# Editing an antibody against a STAS domain-containing protein

The target is a STAS domain-containing protein: MRVLIRIDAVEKSARVNVRGVVTPANIRALHVVCRRVAAKLPGYEIVVDLAHARVTAEAMDDLHEHARRSVVSSGIDESVTPCQLRIVDPPEILRIKENA

The starting antibody Fv, with its heavy chain (HC) and light chain (LC) each numbered sequentially: VH: EVKLLESGGGLVKPGGSLKLSCTASGITLSENGMSWVRQIPEKRLEWVASIYIYSPPKYPDSVAGRFTISRDNVRNILYLQMSSLRSEDTALYYCARHDLLDYWGQGTLVTVSS VL: DIVMTQAAFSNPVTLGTSASISCRSTKSLLDDYGYYDLYWYLQKPGQSPQLLIYQANIRSSGVPNRFSSSGSGTDFTLRISRVEAEDVGVYYCAQYINKRYTFGGGTKLEIK

The predicted pose of the binder on its target:
């Protein structure tokens, strides 16, 4: 999994462009990246862009649940303005189907 | 405004089957995970099934292989197919939105008794 | 497997005073974002459960600020200041790990 971050100071957004394969085994690394971005760019929208990534169904559900459940923060420091998390889904051809 | 309404509960003999329904409005089931949670009378709440947007459903060991969660995205109806029912499955069954369990229906009573 | 433990009854409280309800887990509930995946629900008599607090300290929409939650690791407390008659019911804690929910046994709030 590779990550490239593009910052748009006008729109106050950080686009986290993901390449490679995203699975339950490596998704924690992506969460760490988002947390570090939130620490440096308080109040920004963080856009996790999976348009060019191969993503398992479980990883997709995990990311969407986190986006709905909470905003991304720098961890336990509640003085930092949290960031909103938005997910751009991969096209269906790049989605990895899970067996039961 | 989100509304969830369960139906299909009733009296069934041990070993029998029953299919519960949950009609949803104000949320779209194709875009939201959903759960079934049961409450044994005067006792604790127990999660019994979840269906997700992308991944396969999940169940606790207590019902795995006997219960099947499904949905009709066109009619916006959630289902719980229960089979090989036991007396310990007697409970009030709620449907709820999986995320946070923030919306709940009123529940439908399932009684498993001879 | 995570077990959530609550006492079945709180100490009875006088209207207008404070109540506290404890919840314990067998494992830390800290998530990857630095929040605790702990939830509080109230089930009033004859009603469905309703969400009060999520991620250990965030009040759900419409929940009065006299409800608060604190704690860390495996120990969590729901505090209700200025208890009102409408607060009567059973309070459940729950955790969410690996797409699964586990509930505590519930604590009944009683008013003198």
């Amino acid at each position: 999994m590779r990550v490239l971050i593009r910052i748009d100071a006008v729109e106050k957004s950080a686009r986290v462009n993901v390449r490679g394969v995203v699975t339950p085994a490596n998704i924690r690394a992506l969460h760490v990246v988002c947390r570090r971005v939130a620490a440096k760019l308080p109040g920004y929208e963080i856009v996790v862009d999976l348009a060019h990534a191969r993503v398992t169904a479980e990883a997709m559900d995990d990311l969407h649940e986190h986006a709905r459940r909470s905003v991304v923060s720098s961890g336990i420091d509640e003085s930092v303005t949290p960031c909103q998390l938005r997910i751009v889904d991969p096209p269906e051809i790049l989605r990895i189907k899970e067996n039961a | 405004e989100v509304k969830l309404l369960e139906s299909g509960g009733g009296l069934v003999k041990p070993g029998g089957s029953l299919k519960l329904s949950c009609t949803a409005s104000g949320i779209t089931l194709s875009e939201n995970g959903m759960s079934w949670v049961r409450q044994i009378p005067e006792k604790r709440l127990e999660w019994v099934a979840s269906i997700y947007i992308y991944s396969p459903p999940k169940y606790p060991d207590s019902v795995a292989g006997r219960f099947t969660i499904s949905r009709d995205n066109v009619r916006n109806i959630l289902y719980l197919q229960m089979s090989s029912l036991r007396s310990e499955d007697t409970a009030l069954y709620y449907c709820a939105r999986h995320d946070l369990l923030d919306y709940w229906g009123q529940g439908t009573l399932v009684t498993v008794s001879s | 497997d995570i077990v959530m433990t609550q006492a079945a009854f709180s100490n009875p409280v006088t209207l207008g005073t404070s109540a506290s309800i404890s919840c314990r887990s067998t494992k830390s509930l800290l998530d990857d974002y630095g929040y605790y995946d702990l939830y509080w629900y109230l089930q009033k008599p004859g009603q469905s459960p309703q969400l009060l607090i999520y991620q250990a300290n965030i009040r759900s929409s419409g929940v009065p600020n006299r409800f608060s939650s604190s704690g860390s690791g495996t120990d969590f407390t729901l505090r209700i200041s200025r208890v009102e008659a409408e607060d009567v019911g059973v309070y459940y804690c729950a955790q969410y790990i690996n797409k699964r929910y586990t509930f505590g046994g519930g604590t009944k709030l009683e008013i003198k």

Every structure and change in binding here is computed rather than measured.

## 1. HC Ser55Glu and LC Tyr35Trp

How does the binder compare with the starting design after HC Ser55Glu and LC Tyr35Trp? It is predicted to bind worse, and its placement is uncertain.

HC Ser55 normally hydrogen-bonds to target Asp61 and rests against Ala57 and Glu58, while LC Tyr35 only grazes target Val71. A glutamate could be repelled by that acidic patch, but the two edits' effects cannot be separated.

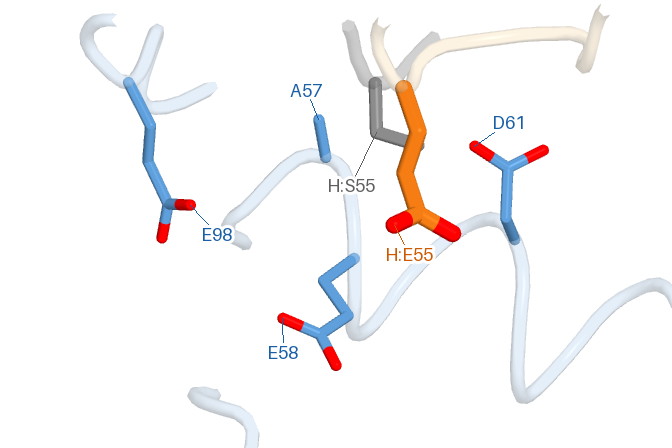
HC Ser55Glu near target Ala57, Glu58 and Asp61, with the old side chain gray, the new one orange and target residues blue. These views use one predicted model apiece and draw its polar contacts as dashes; the text follows the consensus of the predictions, so the two can differ.

## 2. LC Tyr33Met

Does LC Tyr33Met retain, exceed or fall short of the starting design's binding? It exceeds it in the prediction and becomes the running best.

The tyrosine in this CDR-L1 position lies against target His31 and His66. Methionine keeps those neighbors and also reaches Cys34 and Leu85. Its flexible, nonpolar chain probably fits the site better, outweighing a lost contact between LC Gln55 and target Arg69.

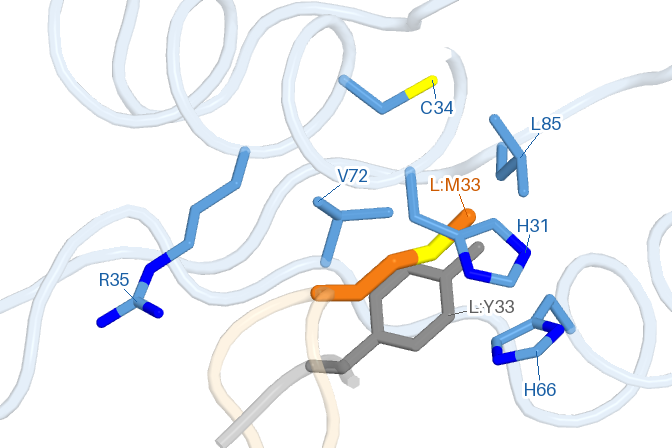
LC Tyr33Met with target His31, Cys34, His66 and Leu85.

## 3. LC Tyr39Leu

Which binds more tightly, the LC Tyr39Leu variant or the running best? The running best is predicted to.

LC Tyr39 only brushes target Arg69, and leucine makes no lasting contact. LC Met33 also loses target Cys34 and His66, so the tyrosine may help support CDR-L1.

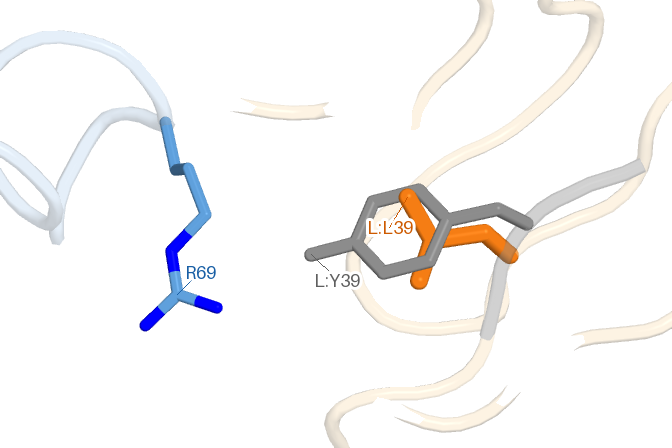
LC Tyr39Leu with target Arg69.

## 4. LC Tyr96Glu

Is LC Tyr96Glu good or bad for binding? Neither, by the prediction, so the running best stays.

In CDR-L3, Tyr96 hydrogen-bonds to target Glu65 and leans on Arg69. Glutamate does neither, and the binder shifts, weakening CDR-L1's contacts. New ones may compensate: HC Asp99 forms a salt bridge with target Arg69, and HC Tyr54 reaches target His64.

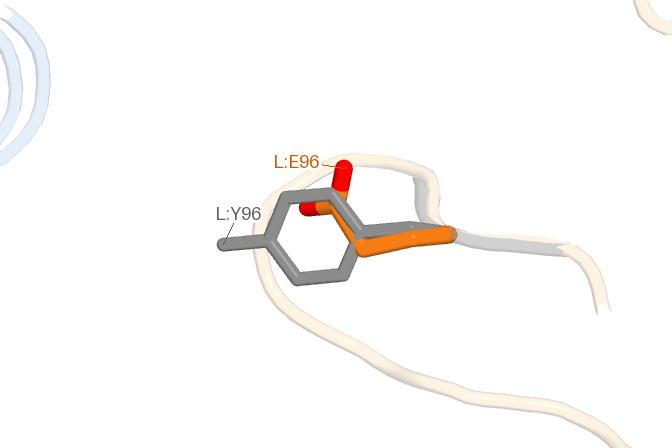
LC Tyr96Glu, with the old binder laid onto the new pose and no target residue close enough to draw.

## 5. HC Ile53Ser

Does HC Ile53Ser leave affinity intact? No, predicted affinity drops.

In CDR-H2, Ile53 makes a backbone hydrogen bond to target Asp61, which serine scarcely contacts. Serine has the same backbone atoms, so the bulky isoleucine side chain may be what holds them in position.

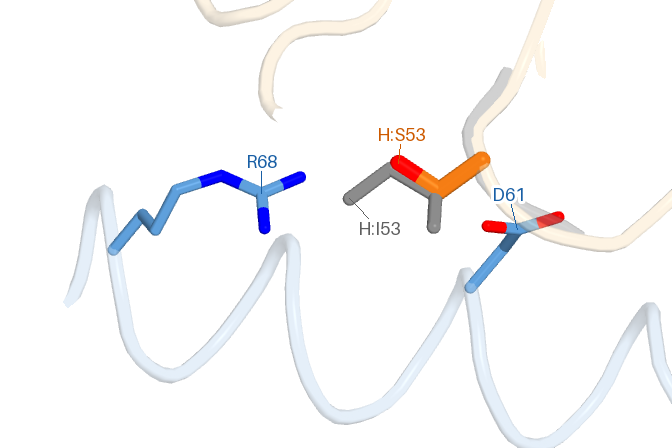
HC Ile53Ser with target Asp61 and Arg68.

## 6. LC Gly34His

How does LC Gly34His compare with the running best? It binds worse in the model.

The backbone of LC Gly34 hydrogen-bonds to target Ser73, whereas histidine finds no stable partner. Next door, LC Asp32 loses target His31, and LC Met33 loses target Cys34 and His66. Adding a side chain seems to unsettle the loop.

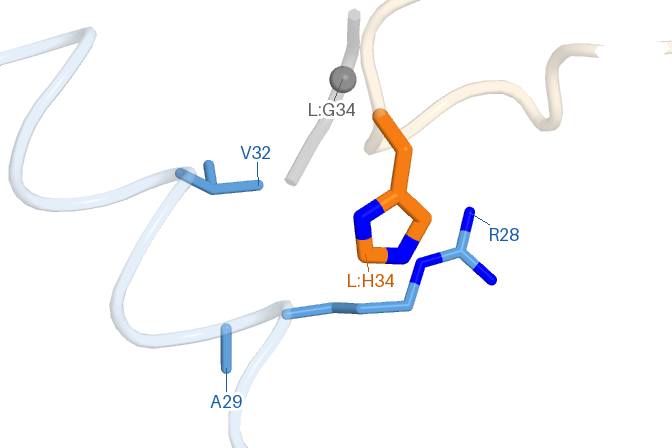
LC Gly34His near target Arg28, Ala29 and Val32, with the old binder laid onto the new pose.

## 7. HC Tyr54Trp

Does HC Tyr54Trp match, beat or trail the running best? It is predicted to beat it and is carried forward.

HC Tyr54 sits against target Ala57, Met60 and Asp61, with a backbone hydrogen bond to Asp61. Tryptophan preserves all this and extends to His64. The larger ring system probably covers more of this helix face.

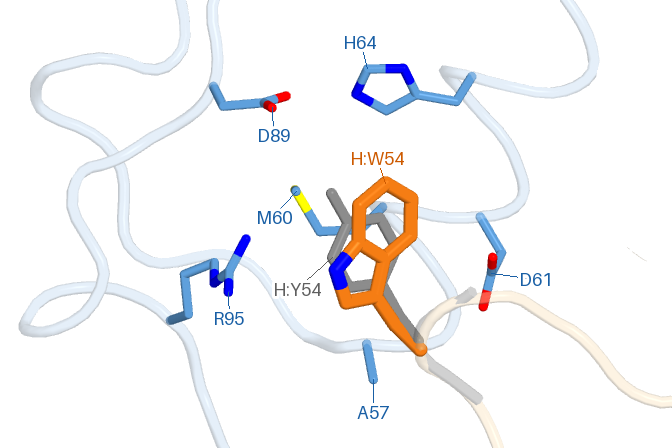
HC Tyr54Trp with target Ala57, Met60, Asp61 and His64.

## 8. LC Gly34Gln

Which holds the target more tightly, LC Gly34Gln or the running best? The running best, by a large predicted margin.

Here LC Gly34 just skims target Arg35, Ser73 and Gly75. Glutamine settles against Arg35, and LC Tyr35 gains a hydrogen bond to target Val71's backbone. However, LC Tyr35 loses its bond to target His66, and HC His98 loses its bond to target Glu65. The new contacts appear to be a poor trade.

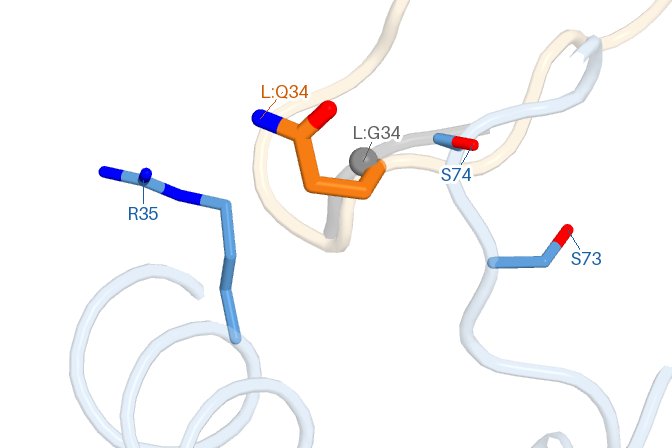
LC Gly34Gln with target Arg35, Ser73 and Ser74.

## 9. LC Gly34Pro

Is LC Gly34Pro good or bad for binding? Bad, according to the prediction.

Proline also meets target Arg35, and LC Tyr101 gains a hydrogen bond to target Arg69. But LC Asp37 loses its salt bridge to that arginine, while LC Asp32 and Met33 lose target His31 and Leu85, respectively. With such different replacements all faring worse, the loop probably needs glycine's small size or backbone freedom.

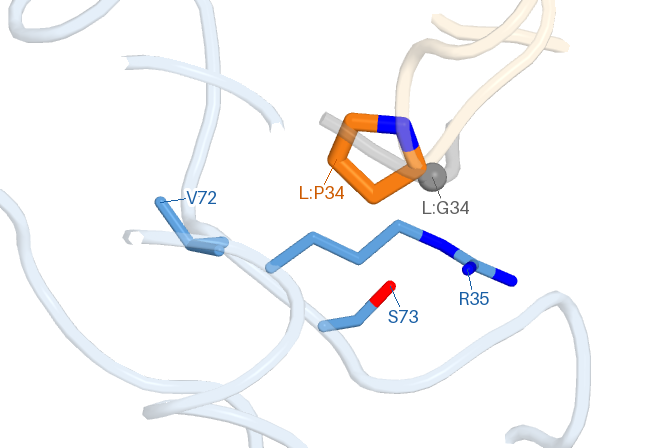
LC Gly34Pro with target Arg35, Val72 and Ser73.

## 10. LC Asp32Ser and LC Tyr35Asn

Do LC Asp32Ser and LC Tyr35Asn leave affinity unchanged? No, predicted affinity rises, and both edits join the running best.

Serine gives up LC Asp32's salt bridge with target Arg28 but stays against Arg28 and His31, gaining a hydrogen bond to His31. Asparagine gives up LC Tyr35's hydrogen bonds to target His66, Arg69 and Ser70, and only grazes Val71 and Ser73. These contacts do not readily explain the gain, and neither edit can be credited alone.

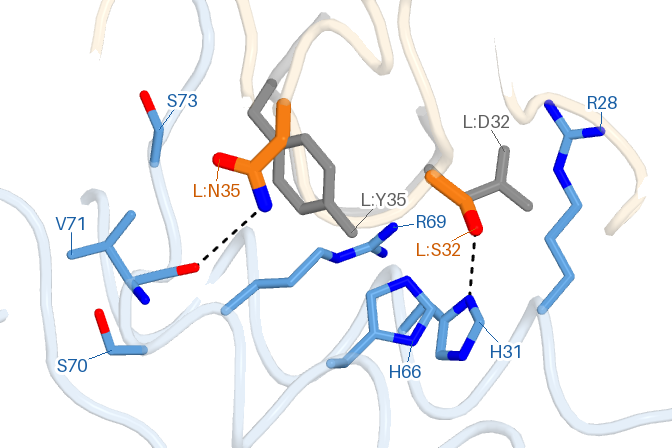
LC Asp32Ser and Tyr35Asn with target Arg28, His31, His66, Arg69, Ser70, Val71 and Ser73.

## 11. HC Ile53Thr

How does HC Ile53Thr fare against the running best? It is predicted to bind far worse.

The binder takes a different pose, in which threonine hydrogen-bonds to target Asp89 and isoleucine's backbone bond to target Asp61 is gone. Threonine is branched like isoleucine, but it shares serine's smaller size and polarity, suggesting that nonpolar bulk matters here.

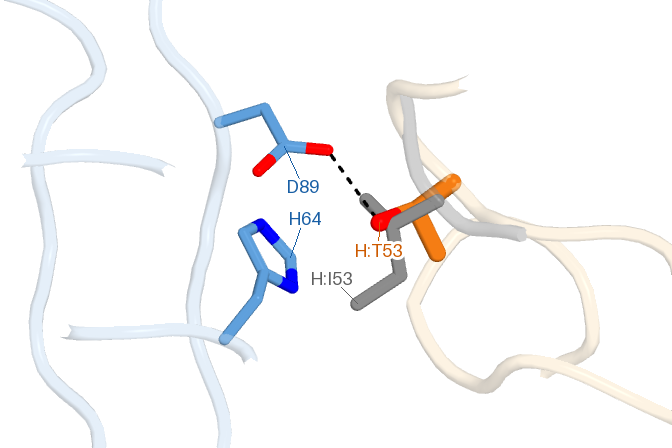
HC Ile53Thr near target His64 and Asp89, with the old binder laid onto the new pose.

## 12. HC Leu100Ile

Does HC Leu100Ile retain, exceed or fall short of the running best's binding? It retains it in the model and is not adopted.

Either isomer lies against target Arg69 from CDR-H3, so the exact branching seems unimportant. Contacts added elsewhere, including a salt bridge from HC Asp99 to that arginine, bring no clear benefit.

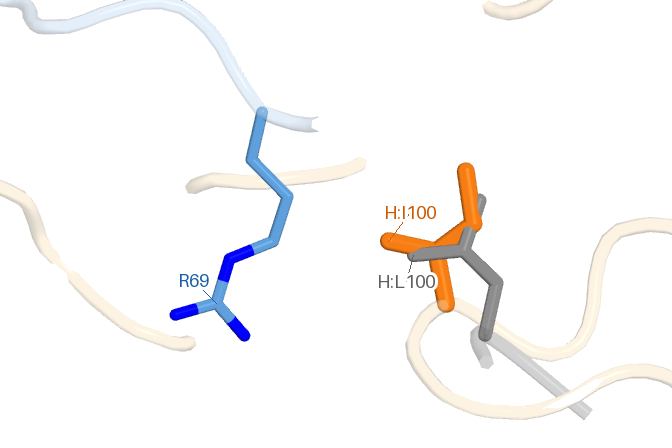
HC Leu100Ile with target Arg69.

## 13. HC Trp54Val

Which is the tighter binder, HC Trp54Val or the running best? The running best, and the predicted gap is large.

Valine still touches target Ala57 and Asp61, but loses Met60, His64 and the backbone bond to Asp61. The binder shifts, HC Ile53 loses its own bond to Asp61, and HC Ser55 leaves target Ala57 and Glu58. The large ring appears to seat the whole loop.

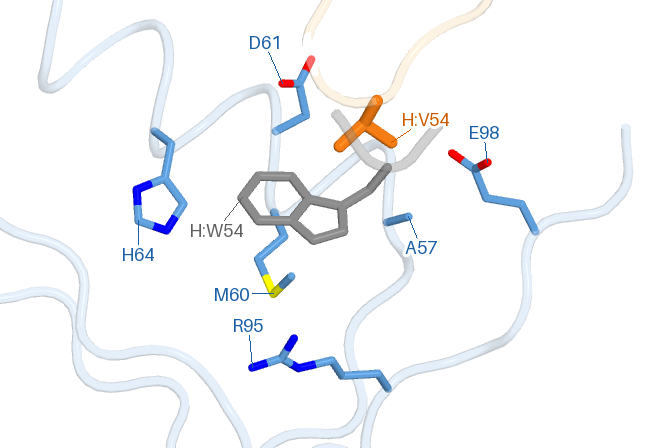
HC Trp54Val with target Ala57, Met60, Asp61 and His64.

## 14. LC Tyr36Gln

Is LC Tyr36Gln good or bad for binding? Neither: predicted binding is about the same, and tyrosine stays.

Although this position is in CDR-L1, neither residue makes lasting contact with the target, which probably explains the tolerance.

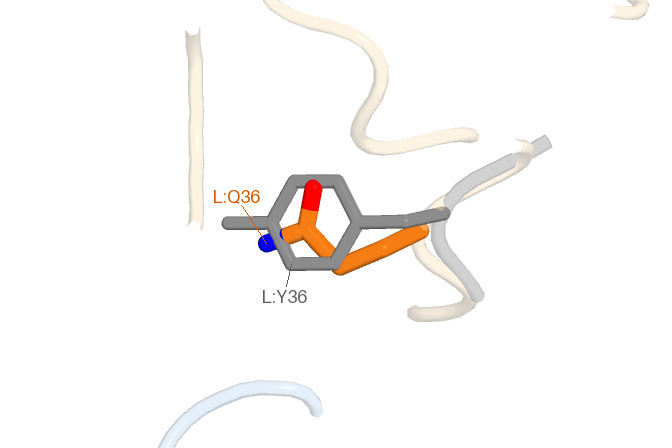
LC Tyr36Gln, with no target residue close enough to draw.

## 15. HC Trp54Phe and LC Ser32Pro

Do HC Trp54Phe and LC Ser32Pro leave affinity intact? No, predicted affinity falls sharply.

Phenylalanine keeps tryptophan's partners, target Ala57, Met60, Asp61 and His64, including the backbone bond. Proline stays against target Arg28 and His31 but loses serine's hydrogen bond to His31. A smaller ring, the missing bond or a stiffer CDR-L1 could each contribute, and this variant cannot distinguish them.

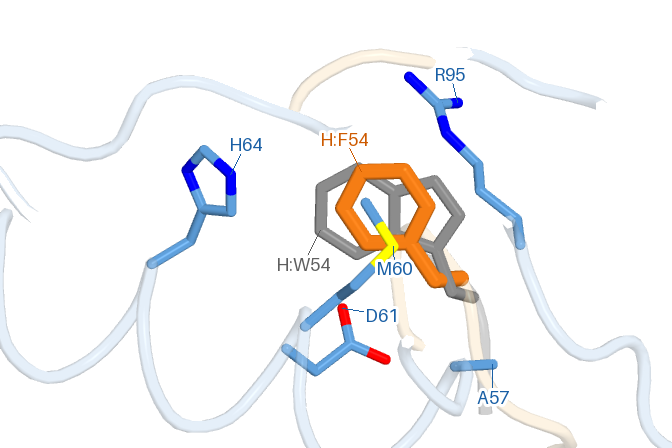
HC Trp54Phe with target Ala57, Met60, Asp61 and His64.

## 16. HC Asp99Pro

How does HC Asp99Pro compare with the running best? Its predicted binding is comparable, so aspartate remains.

HC Asp99 forms a salt bridge with target Arg68 but sits near the like-charged Glu65. Neutral proline rests against both, so the lost attraction and relieved repulsion may cancel. Nearby changes are also mixed: HC Asn32 gains a hydrogen bond to target Arg68, while HC Arg97 brings a positive charge close to it.

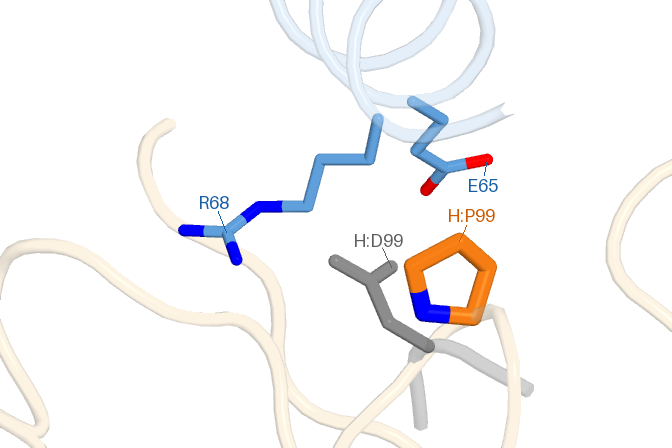
HC Asp99Pro with target Glu65 and Arg68.

## 17. LC Met33His

Does LC Met33His match, beat or trail the running best? It trails far behind in the prediction.

Histidine hydrogen-bonds to target His31 and His66 but loses methionine's reach to Cys34 and Leu85. LC Ser32 also lets go of target His31, and LC Tyr96 no longer rests against target Glu65. As with tyrosine, a rigid ring with polar atoms seems to suit this site less than a flexible, nonpolar chain.

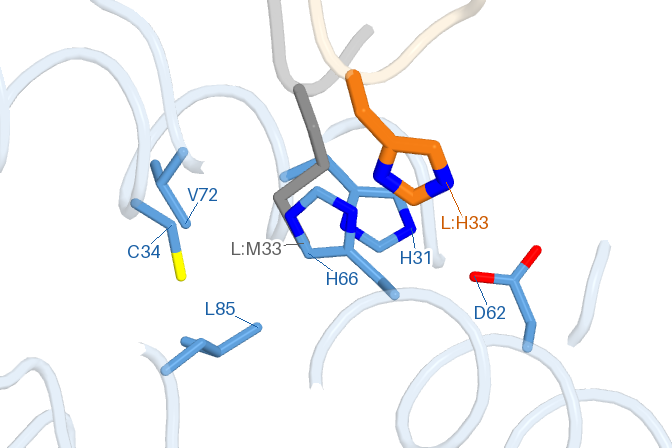
LC Met33His with target His31, Cys34, His66 and Leu85.

## 18. HC Gly33Pro

Which binds more tightly, HC Gly33Pro or the running best? The variant is predicted to, and it becomes the running best.

This CDR-H1 glycine has no lasting target contact, whereas proline sits against target Arg68. The ring probably supplies nonpolar surface for the arginine's long side chain, and it may also stiffen the loop.

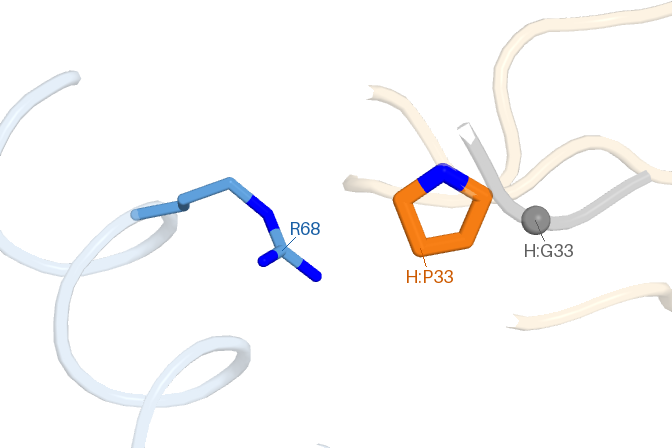
HC Gly33Pro with target Arg68.

## What this target wants from a binder

The best design overall carries HC Gly33Pro and Tyr54Trp with LC Asp32Ser, Tyr33Met and Tyr35Asn. It is predicted to bind far better than the starting design, with a confidently modelled interface.

Its sequences are: VH: EVKLLESGGGLVKPGGSLKLSCTASGITLSENPMSWVRQIPEKRLEWVASIYIWSPPKYPDSVAGRFTISRDNVRNILYLQMSSLRSEDTALYYCARHDLLDYWGQGTLVTVSS VL: DIVMTQAAFSNPVTLGTSASISCRSTKSLLDSMGNYDLYWYLQKPGQSPQLLIYQANIRSSGVPNRFSSSGSGTDFTLRISRVEAEDVGVYYCAQYINKRYTFGGGTKLEIK

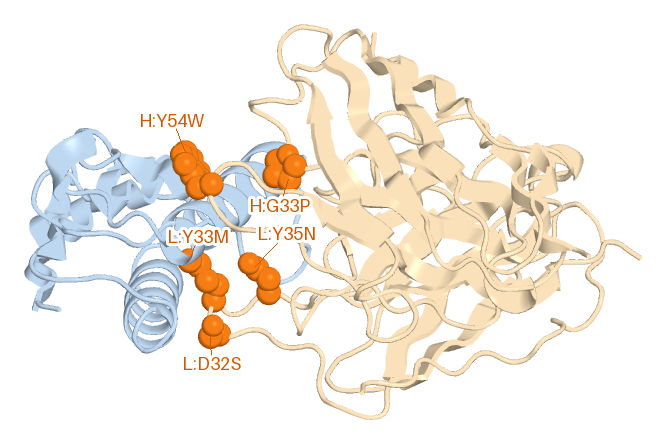
The final complex, with the target pale blue, the binder pale orange and side chains that differ from the start as orange spheres.

Along the target helix bearing Ala57, Met60, Asp61 and His64, the predictions favor a large aromatic at HC 54, with tryptophan the best tried. They favor nonpolar isoleucine at HC 53, whose backbone bonds to Asp61, while HC Ser55 adds further hydrogen bonding there.

In CDR-L1, they favor flexible, nonpolar methionine at LC 33 against target His31, Cys34 and His66, followed by glycine at LC 34. LC Ser32 and Asn35 are supported only as a pair.

Around target Arg68 and Arg69, they favor proline at HC 33 and keeping LC Tyr39, which hydrogen-bonds to Arg69 in the final model. HC 99, HC 100, LC 36 and LC 96 each tolerate the one replacement tried.

The predictions argue against small polar residues at HC 53, a small side chain at HC 54, rings at LC 33 and replacing LC Gly34. They also discourage chasing a new hydrogen bond at the expense of nonpolar fit or neighboring contacts.